A tryptophan, set in a helix beside a run of β-strands, was the landmark of this site on the type I phosphodiesterase/nucleotide pyrophosphatase of Brevibacillus centrosporus. The structures and outcomes described here all came from computation, and nothing was measured at the bench.

Target: MSDKLAPYQDEFLYKRVVVIGIDGAGDAVKNPEANAANILKLMEEGAGTFEAKAMLPTISAQNWGAILHGVSPEKHGLTNDIVAATPYPEKNAYPSYMKLLKQERPKLAQASSATWGSINIGIIEDSAGAGHTHGYFTPEFYDQLQKEDENVGAILEALEEKGLMEDTLVIVTTDHGGKGTGHGGSSEEEQTIFWAAKGASIKPGTELSQVRNMDTAAVVARALRPDIPKNWDAQIPKGLFEEQ

Starting 68-residue minibinder: RRSSTVLNVYYYDEDNGEPVFEFIEVEDDDDDDDGFSKLFVFIVSVPDPDDDDVDFDLSLLRSIRLRR

Predicted structure:
């Protein structure tokens, strides 16, 4: 990590960060049945792993909370029941990176879409929405995963057509895996997820290790702020960014 | 019974010197029950005063809805 940046010209690594999360995908994009050509190509052109870890328990709120707040479930305290009905407090010890960016860089533009509405109700401050789910590793699961991969491809294509890829960091990951028709346990299938990123500061073909889904917050923060909050558990995956 | 996705938008309005928060409801595609997206997408951008970065970011989110 460089500890010497040129003033103002090196404050941001990127002009745009796109975070794409696929609910419940685990590491399944590695399987041929997923036909996840866009995500696999992104990993080849950037950095990735199929050995990243979700937080325990492997429940959506605990893990989206970790991804968005950069801290373990014990710290953010979010559960599915809480987030379905209770707005995340505006005054809290571990604000989401979206709120931190509004506070520290208020002129950055932010846009988000979440089909699971509990993200908007109880995990992201200042948001609203709704959502649904299905079973794992069935043909329907893989068909849906392929559709989500095609959405990733559409985003990448639009960025390329506008000439924006050189200044954009794209992160693609998932909150947890699953087993049978459920999740929330501690099996390898439930905890093992993929994590991938592509950007100009990333050497193509980089293999990452010891990645947790919460580390997404640290990567976003580094891309758009000079500092990562000291009370976060999230860390930038070793070797993700080329040193300058 | 119709489900919907909300686009959450934040930007700074330089003309009025204040932040803007918008919530845009996008209805699900009625033509196909299996077209329902399982995505979270978050975009943060450094707006250029001469560019339509917010509009482009929104177009990315809207194009996802159209391809489900």
């Amino acid at each position: 990590m460089s500890d010497k940046l040129a003033p103002y010209q090196d404050e941001f690594l990127y002009k745009r960060v796109v975070v794409i999360g696929i609910d419940g995908a685990g590491d399944a994009v590695k399987n041929p049945e997923a036909n996840a050509a866009n995500i696999l190509k992104l990993m080849e052109e950037g950095a990735g792993t199929f050995e990243a870890k979700a937080m325990l328990p492997t429940i959506s709120a605990q893990n989206w909370g970790a991804i968005l707040h950069g801290v373990s479930p014990e710290k953010h305290g979010l559960t599915n029941d809480i987030v379905a009905a209770t707005p995340y407090p505006e005054k809290n010890a571990y604000p989401s990176y979206m709120k931190l960016l509004k506070q520290e860089r208020p002129k950055l533009a932010q846009a988000s879409s979440a089909t699971w509405g509990s993200i908007n109700i109880g995990i992201i401050e200042d948001s609203a929405g709704a959502g649904h789910t299905h079973g794992y590793f069935t043909p329907e699961f893989y068909d849906q995963l392929q559709k989500e991969d095609e959405n990733v491809g559409a985003i990448l294509e639009a960025l390329e057509e506008k000439g924006l890829m050189e200044d954009t960091l794209v992160i693609v990951t998932t909150d947890h895996g699953g087993k049978g028709t459920g999740h929330g346990g501690s099996s390898e299938e439930e905890q093992t997820i993929f994590w991938a990123a592509k950007g100009a500061s990333i050497k193509p073909g980089t293999e990452l290790s010891q990645v947790r889904n919460m580390d997404t917050a640290a990567v976003v923060a580094r891309a758009l702020r000079p500092d990562i909050p000291k009370n976060w558990d999230a860390q930038i995956p070793k070797g993700l960014f080329e040193e300058q | 019974r119709r489900s919907s996705t909300v686009l959450n938008v934040y930007y700074y309005d330089e003309d009025n010197g204040e932040p803007v928060f918008e919530f845009i409801e996008v209805e699900d595609d009625d033509d196909d029950d299996d077209g329902f997206s399982k995505l979270f997408v978050f975009i943060v951008s450094v707006p250029d005063p001469d560019d339509d970065d917010v509009d482009f970011d929104l177009s990315l989110l809207r194009s996802i809805r159209l391809r489900r």

The binder's third strand paired with target strands on both sides, placing its Phe40 against the target's Trp64. Each mutant was built from, and compared with, the best design so far, called the incumbent. Below, swapped residues are the binder's and their contact partners are the target's.

## Mutant 1

V9L, I43L and P47E changed a valine grazing Gln110, a strand isoleucine resting on Arg16 and Val18, and a loop proline against Lys107. The mutant was predicted to bind far more weakly, with no reliable placement. Losing β-branched side chains, which favor strands, may have contributed.

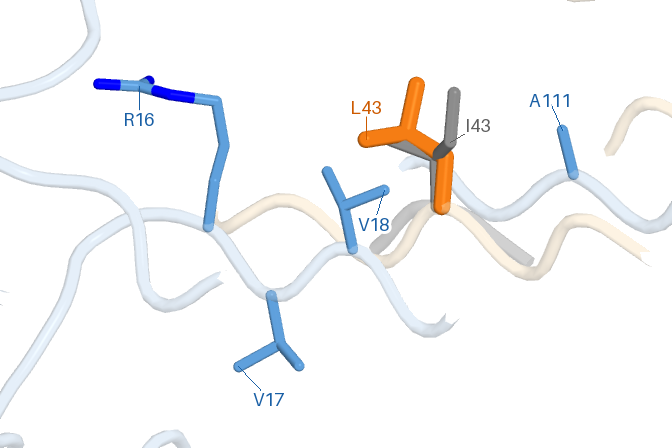
I43L near target Arg16, Val18 and Ala111, with the old side chain gray, the new one orange and target residues blue. These views use one predicted model apiece and draw its polar contacts as dashes; some don't hold up in repeat predictions, and the text doesn't count them.

## Mutant 2

N8Q lengthened an amide hydrogen-bonded to Asn120 and the Ala128 backbone, while L61N replaced a helix leucine covering Ala111 through Ser113. Predicted binding was much weaker, and the pose uncertain. Either misplacing the amide or removing the hydrophobic cover could explain it.

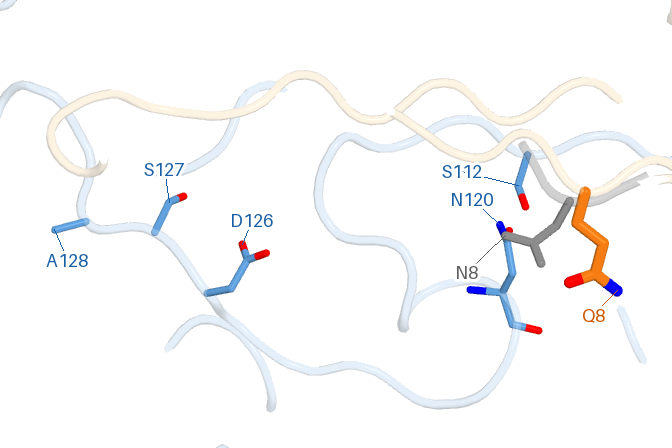
N8Q beside target Asn120, Ser127 and Ala128.

## Mutant 3

Y12L, F40Y and I43K altered residues touching, respectively, Lys107, the hydrophobic pocket at Trp64, and Arg16 with Val18. This combination was predicted to bind far more weakly. No dependable complex emerged, though a lysine beside Arg16 would plausibly be repelled.

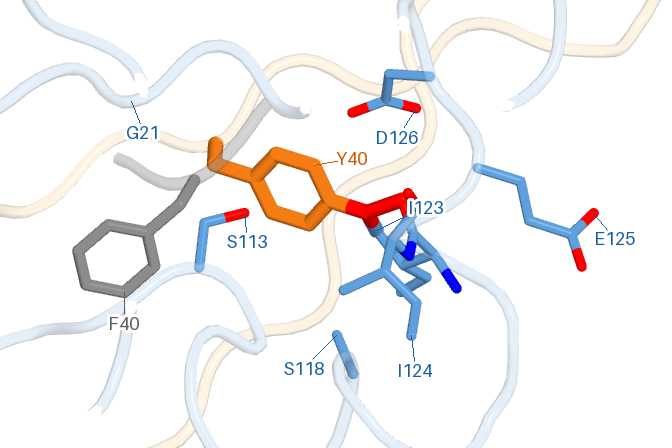
F40Y with target Gly21, Ser113 and Ile124.

## Mutant 4

Y12H, F23H and F42L replaced aromatics lying on Lys107, on Ser127, and among Val19, Tyr97, Met98 and Gln110. Weaker binding was predicted. His12 shifted to Pro106, His23 found no steady partner, and Leu42 lost its packing on Val19 and Gln110. Smaller side chains probably covered these surfaces less well.

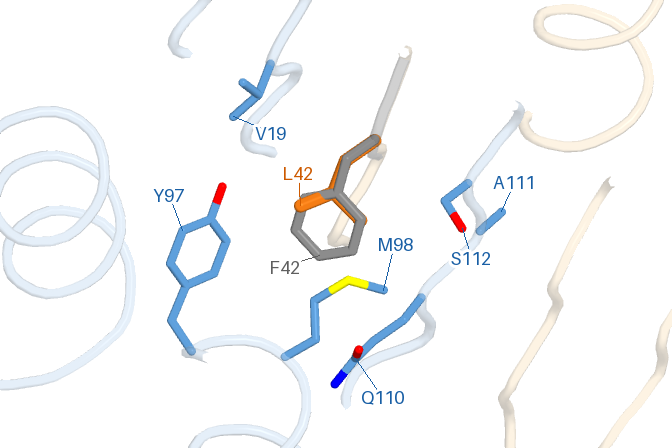
F42L among target Val19, Tyr97, Met98 and Gln110.

## Mutant 5

S37Q changed a loop serine whose backbone bonded to Thr115. F56Y and L61V changed helix residues packed around Leu159 and Ser112, respectively. The mutant was predicted to bind more weakly. Gln37 lost the bond, Tyr56 left Ala158 and Leu159, and Val61 scarcely reached the target, suggesting a more loosely seated helix.

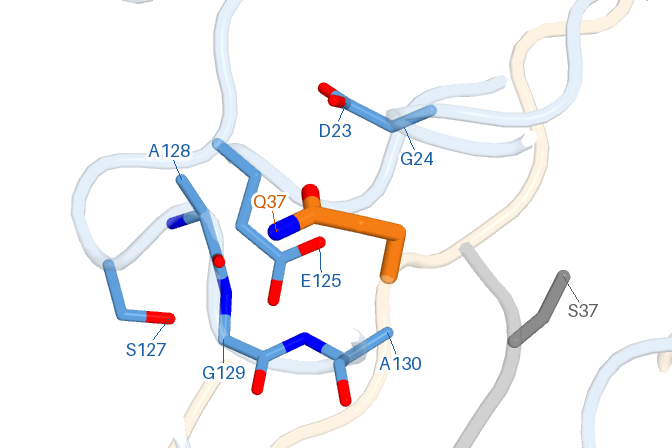
S37Q near target Asp23 and Gly24, with the old binder overlaid on the new pose.

## Mutant 6

Y10M removed a tyrosine that lay on Lys102, Pro106 and Gln110. It came with L61F, over Ala111 through Ser113, and R67I, which replaced an arginine with no steady partner. Predicted binding weakened sharply. Without a trustworthy pose, the cause stayed unclear.

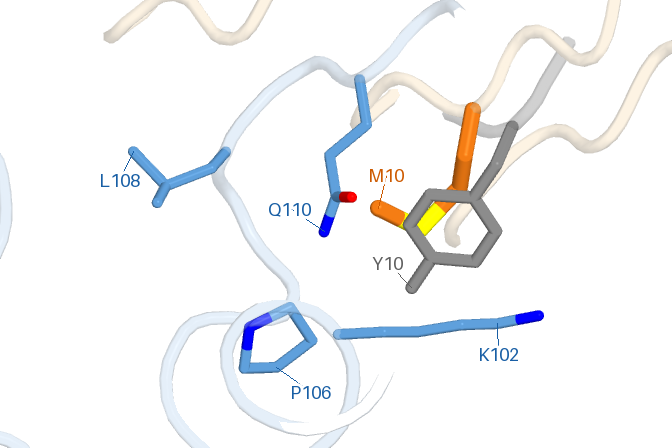
Y10M beside target Lys102, Pro106 and Gln110.

## Mutant 7

L39Y enlarged a leucine tucked against Ile22, Glu148 and Asn151, and V46S replaced a valine on Lys15 and Leu108. The pair was predicted to bind far more weakly. Tyr39 lost Ile22 and Asn151, while Ser46 lost Leu108. Both ends of the strand apparently fitted better with aliphatic side chains.

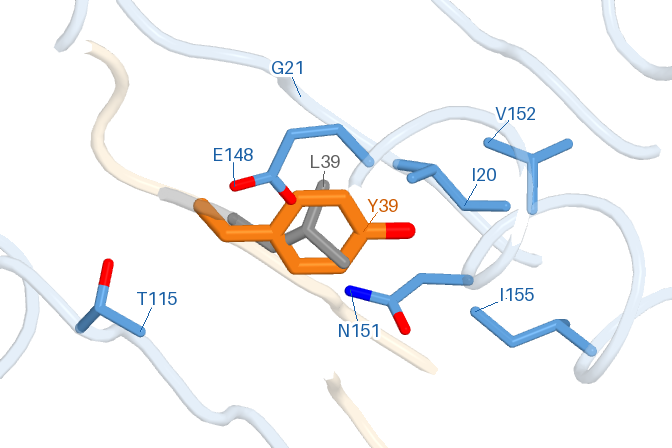
L39Y among target Thr115, Glu148 and Asn151.

## Mutant 8

S37M replaced the serine bonded to Thr115, and I64F an isoleucine on Asn151 and Ile155. The prediction was for weaker binding. Met37 reached Ile22, Phe141 and Leu145, but its Thr115 bond vanished and Phe64 missed Ile155. The added packing seemingly did not repay these losses.

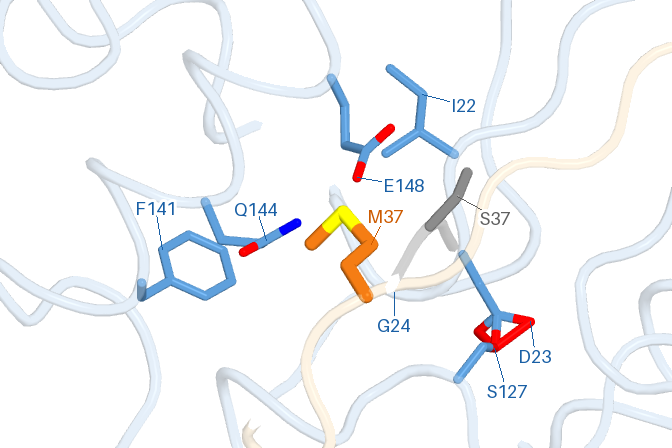
S37M near target Ile22 and Phe141, with the old binder overlaid on the new pose.

## Mutant 9

Y10F deleted a hydroxyl from the tyrosine bonded to Pro106's backbone. Alongside came S37Y, next to Thr115, and R65I, at a position lacking steady contacts. This mutant was predicted to bind more weakly. Phe10 kept Lys102 but lost Pro106, and Tyr37 lost the Thr115 bond. Either missing hydrogen bond may have mattered.

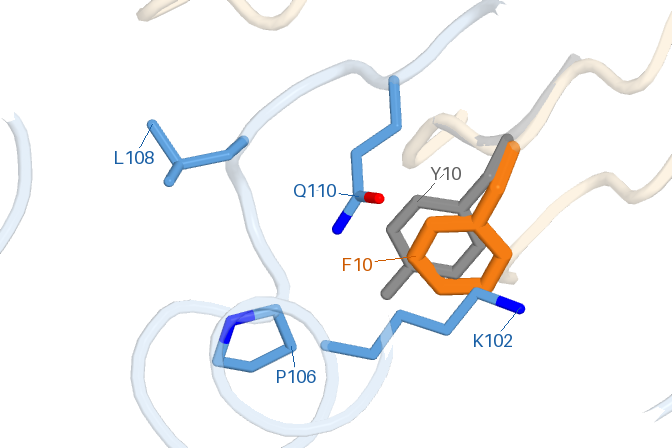
Y10F beside target Lys102, Pro106 and Gln110.

## Mutant 10

S45Y and V46W enlarged neighbors that touched Arg16, and Lys15 with Leu108, respectively. Much weaker binding was predicted. Tyr45 added packing on Ala109 and Trp46 on Phe12 and Arg105, yet farther along, the binder's Leu39 and Val41 lost Ile22 and Ile20. Bulk at one end may have unsettled the whole strand.

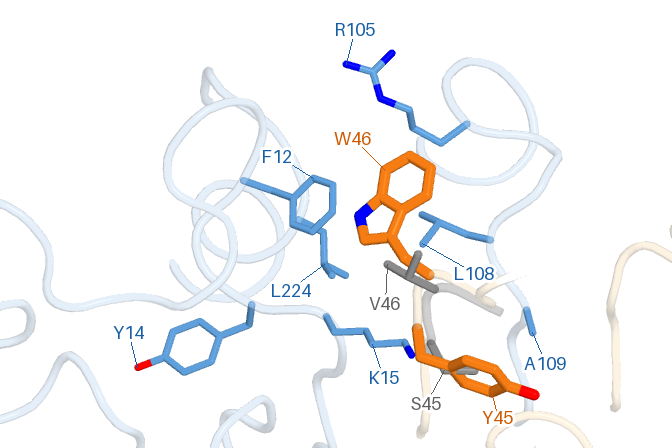
V46W and S45Y near target Phe12, Lys15, Arg105 and Ala109.

## Mutant 11

F23T removed a ring from Ser127, F40N removed one from the pocket of Trp64, Leu68, Met98, Ile119 and Ile124, and D57L replaced a salt-bridge partner of Arg16. Predicted binding was essentially unchanged, so the incumbent stayed. Thr23 and Leu57 touched little, but Asn40 bonded to Thr115's backbone and the binder's Phe42 moved onto Trp64 and Leu68. That rearrangement perhaps offset the losses.

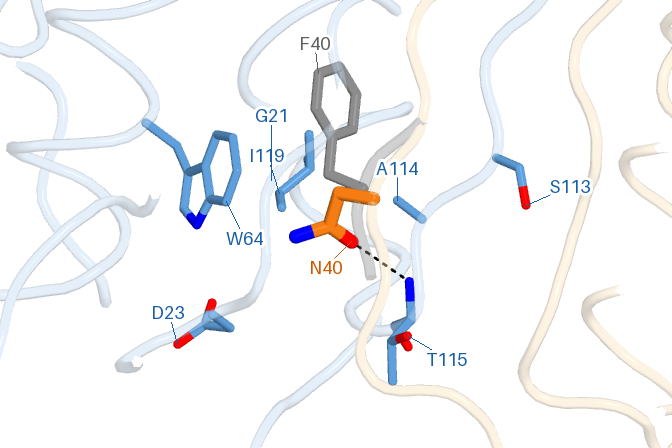
F40N beside target Trp64, Ala114 and Thr115.

## Mutant 12

G35D changed a loop glycine without steady contacts, S37G trimmed the serine bonded to Thr115, and F40Q replaced the ring against Trp64. The mutant was predicted to bind more tightly and became the incumbent.

Asp35 and Gly37 contributed little direct contact. Gln40 hydrogen-bonded to Asp23, Thr115 and the Trp116 backbone, while the binder's Phe42 settled against Trp64, Leu68, Ile119 and Ile124. Glutamine probably satisfied polar groups that phenylalanine could not, with Phe42 taking over the hydrophobic pocket, although no swap was tested alone.

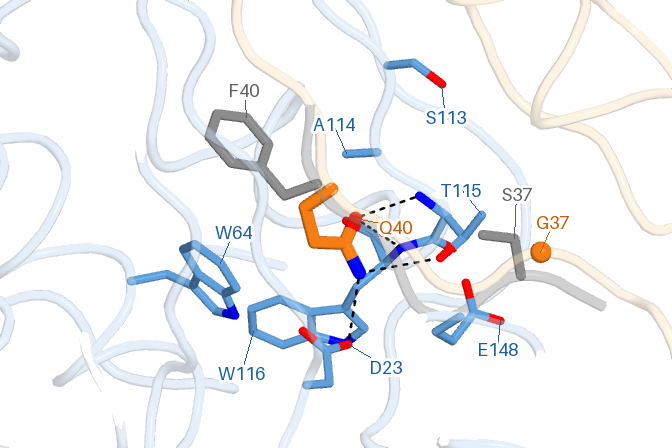
F40Q and S37G among target Asp23, Trp64, Thr115, Trp116 and Glu148.

## Mutant 13

F42Y added a hydroxyl to the ring now beside Trp64. E25R changed a glutamate brushing Ala130, and R65E an arginine bonded to Ser113. The result was predicted to bind far more weakly. Arg25 only skimmed Ile121, Glu65 lost contact, and Tyr42 turned toward Tyr97 and Gln110. Its hydroxyl may have been unwelcome in the hydrophobic pocket it left.

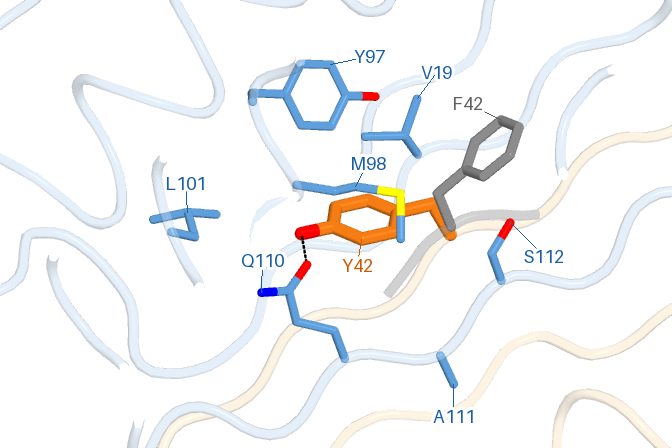
F42Y among target Val19, Tyr97, Met98 and Gln110.

## Mutant 14

F36V shrank a loop residue whose backbone bonded to Gln144, and D53V removed a salt bridge to Arg16. Tighter binding was predicted, and both swaps were carried forward. Val36 packed on Thr115 and His132, while Val53 hardly touched the target. The binder's Gly37 and Lys38 gained backbone bonds to Thr115 and Asp23, suggesting a better-seated loop.

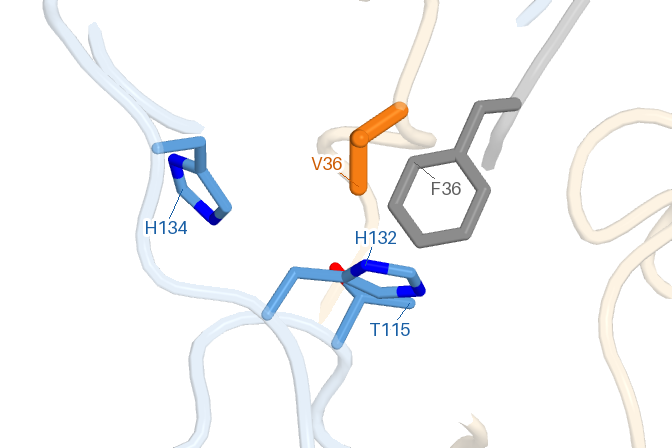
F36V near target Thr115, His132 and His134, with the old binder overlaid on the new pose.

## Mutant 15

V6T made a valine on Ala128 polar, and K38R replaced a lysine lying along Asp23, Gln144 and Glu148. The pair was predicted to bind more weakly. Arg38 turned toward His134 and Gly135. Thr6 bonded to Ala114 and Asn120, but the binder's Asn8 lost its bonds to Asn120 and Ala128, possibly a poor exchange.

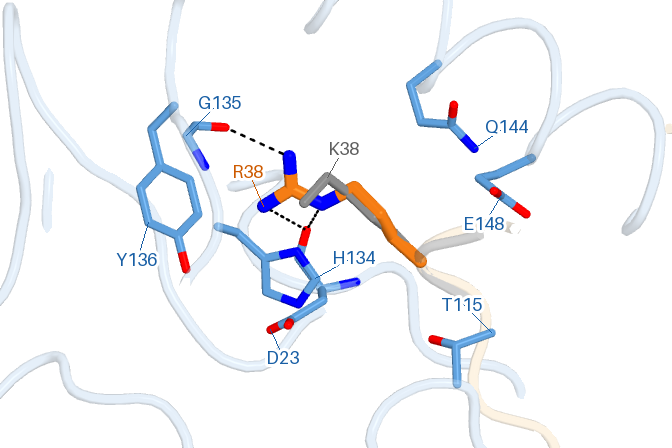
K38R among target Asp23, His134, Gly135 and Glu148.

## Mutant 16

Y10T removed the ring spanning Lys102, Pro106 and Gln110, and F21K the ring on Lys102 and Asp126. Predicted binding became much weaker. Both replacements made only glancing contact, probably because neither offered a broad face for Lys102 to lie against.

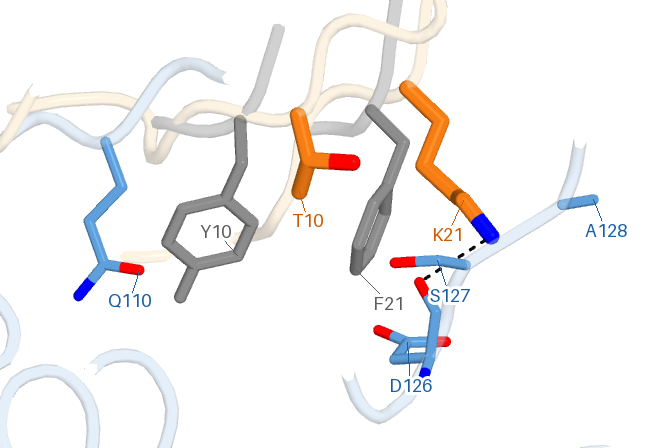
Y10T and F21K near target Gln110 and Asp126, with the old binder overlaid on the new pose.

## Mutant 17

V6T again replaced the valine on Ala128, now with V54F, at a helix position grazing Ala109. This mutant was predicted to bind far more weakly. Phe54 packed on Ala109 through Ala111 and Thr6 bonded to Asn120, while the binder's Asn8 again lost its Ala128 bond. Threonine may have disturbed that network, but the contacts did not explain so large a drop.

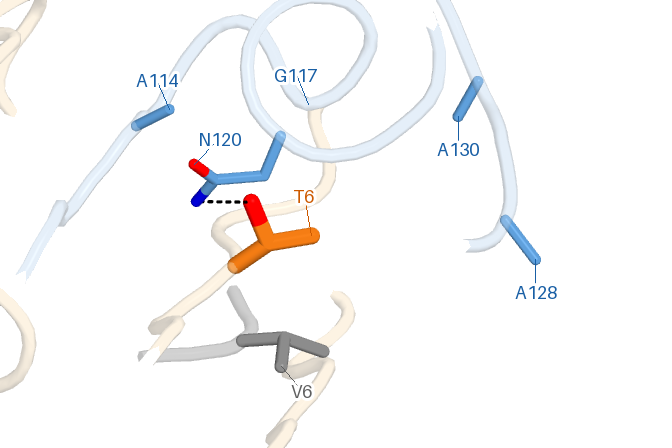
V6T beside target Ala114, Asn120 and Ala128.

## What the target wants

The best design was mutant 14, carrying G35D, F36V, S37G, F40Q and D53V. It was predicted to bind far more tightly than the start, with a confidently modelled interface.

Final sequence: RRSSTVLNVYYYDEDNGEPVFEFIEVEDDDDDDDDVGKLQVFIVSVPDPDDDVVDFDLSLLRSIRLRR

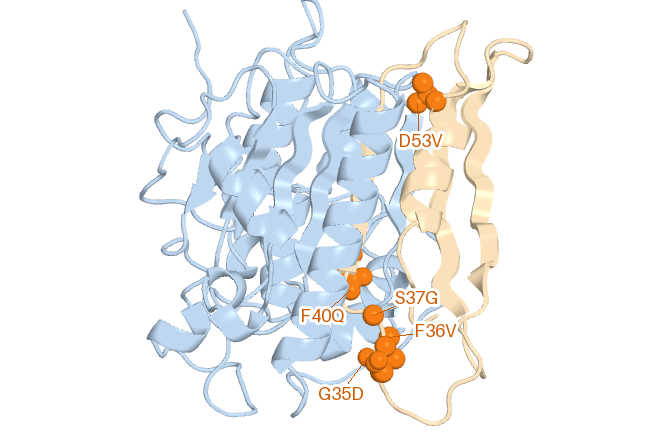
The whole final complex, with the target pale blue, the binder pale orange and side chains differing from the start as orange spheres.

The predictions favored a binder strand, positions 39 to 45, paired with the target's backbone on both sides. They favored aliphatic side chains at binder positions 39, 41, 43, 44 and 46, glutamine at 40 toward the target's Asp23 and Thr115, and phenylalanine at 42 against its Trp64. The preceding loop fared best with compact Val36 and Gly37.

Elsewhere, the favored binder kept Val6 and Asn8 by the target's Ala128, Tyr10 and Phe21 over its Lys102, and Phe56, Leu61 and Ile64 as hydrophobic cover. The salt bridge from binder position 53 appeared dispensable.

Since swaps always came in groups, the warnings apply tentatively to each. The predictions argued against large side chains at binder positions 37, 45 and 46, tyrosine at 39 or 42, threonine at 6, and replacing Tyr10 or Leu61. Extra contacts were no guarantee of tighter predicted binding when existing ones were lost.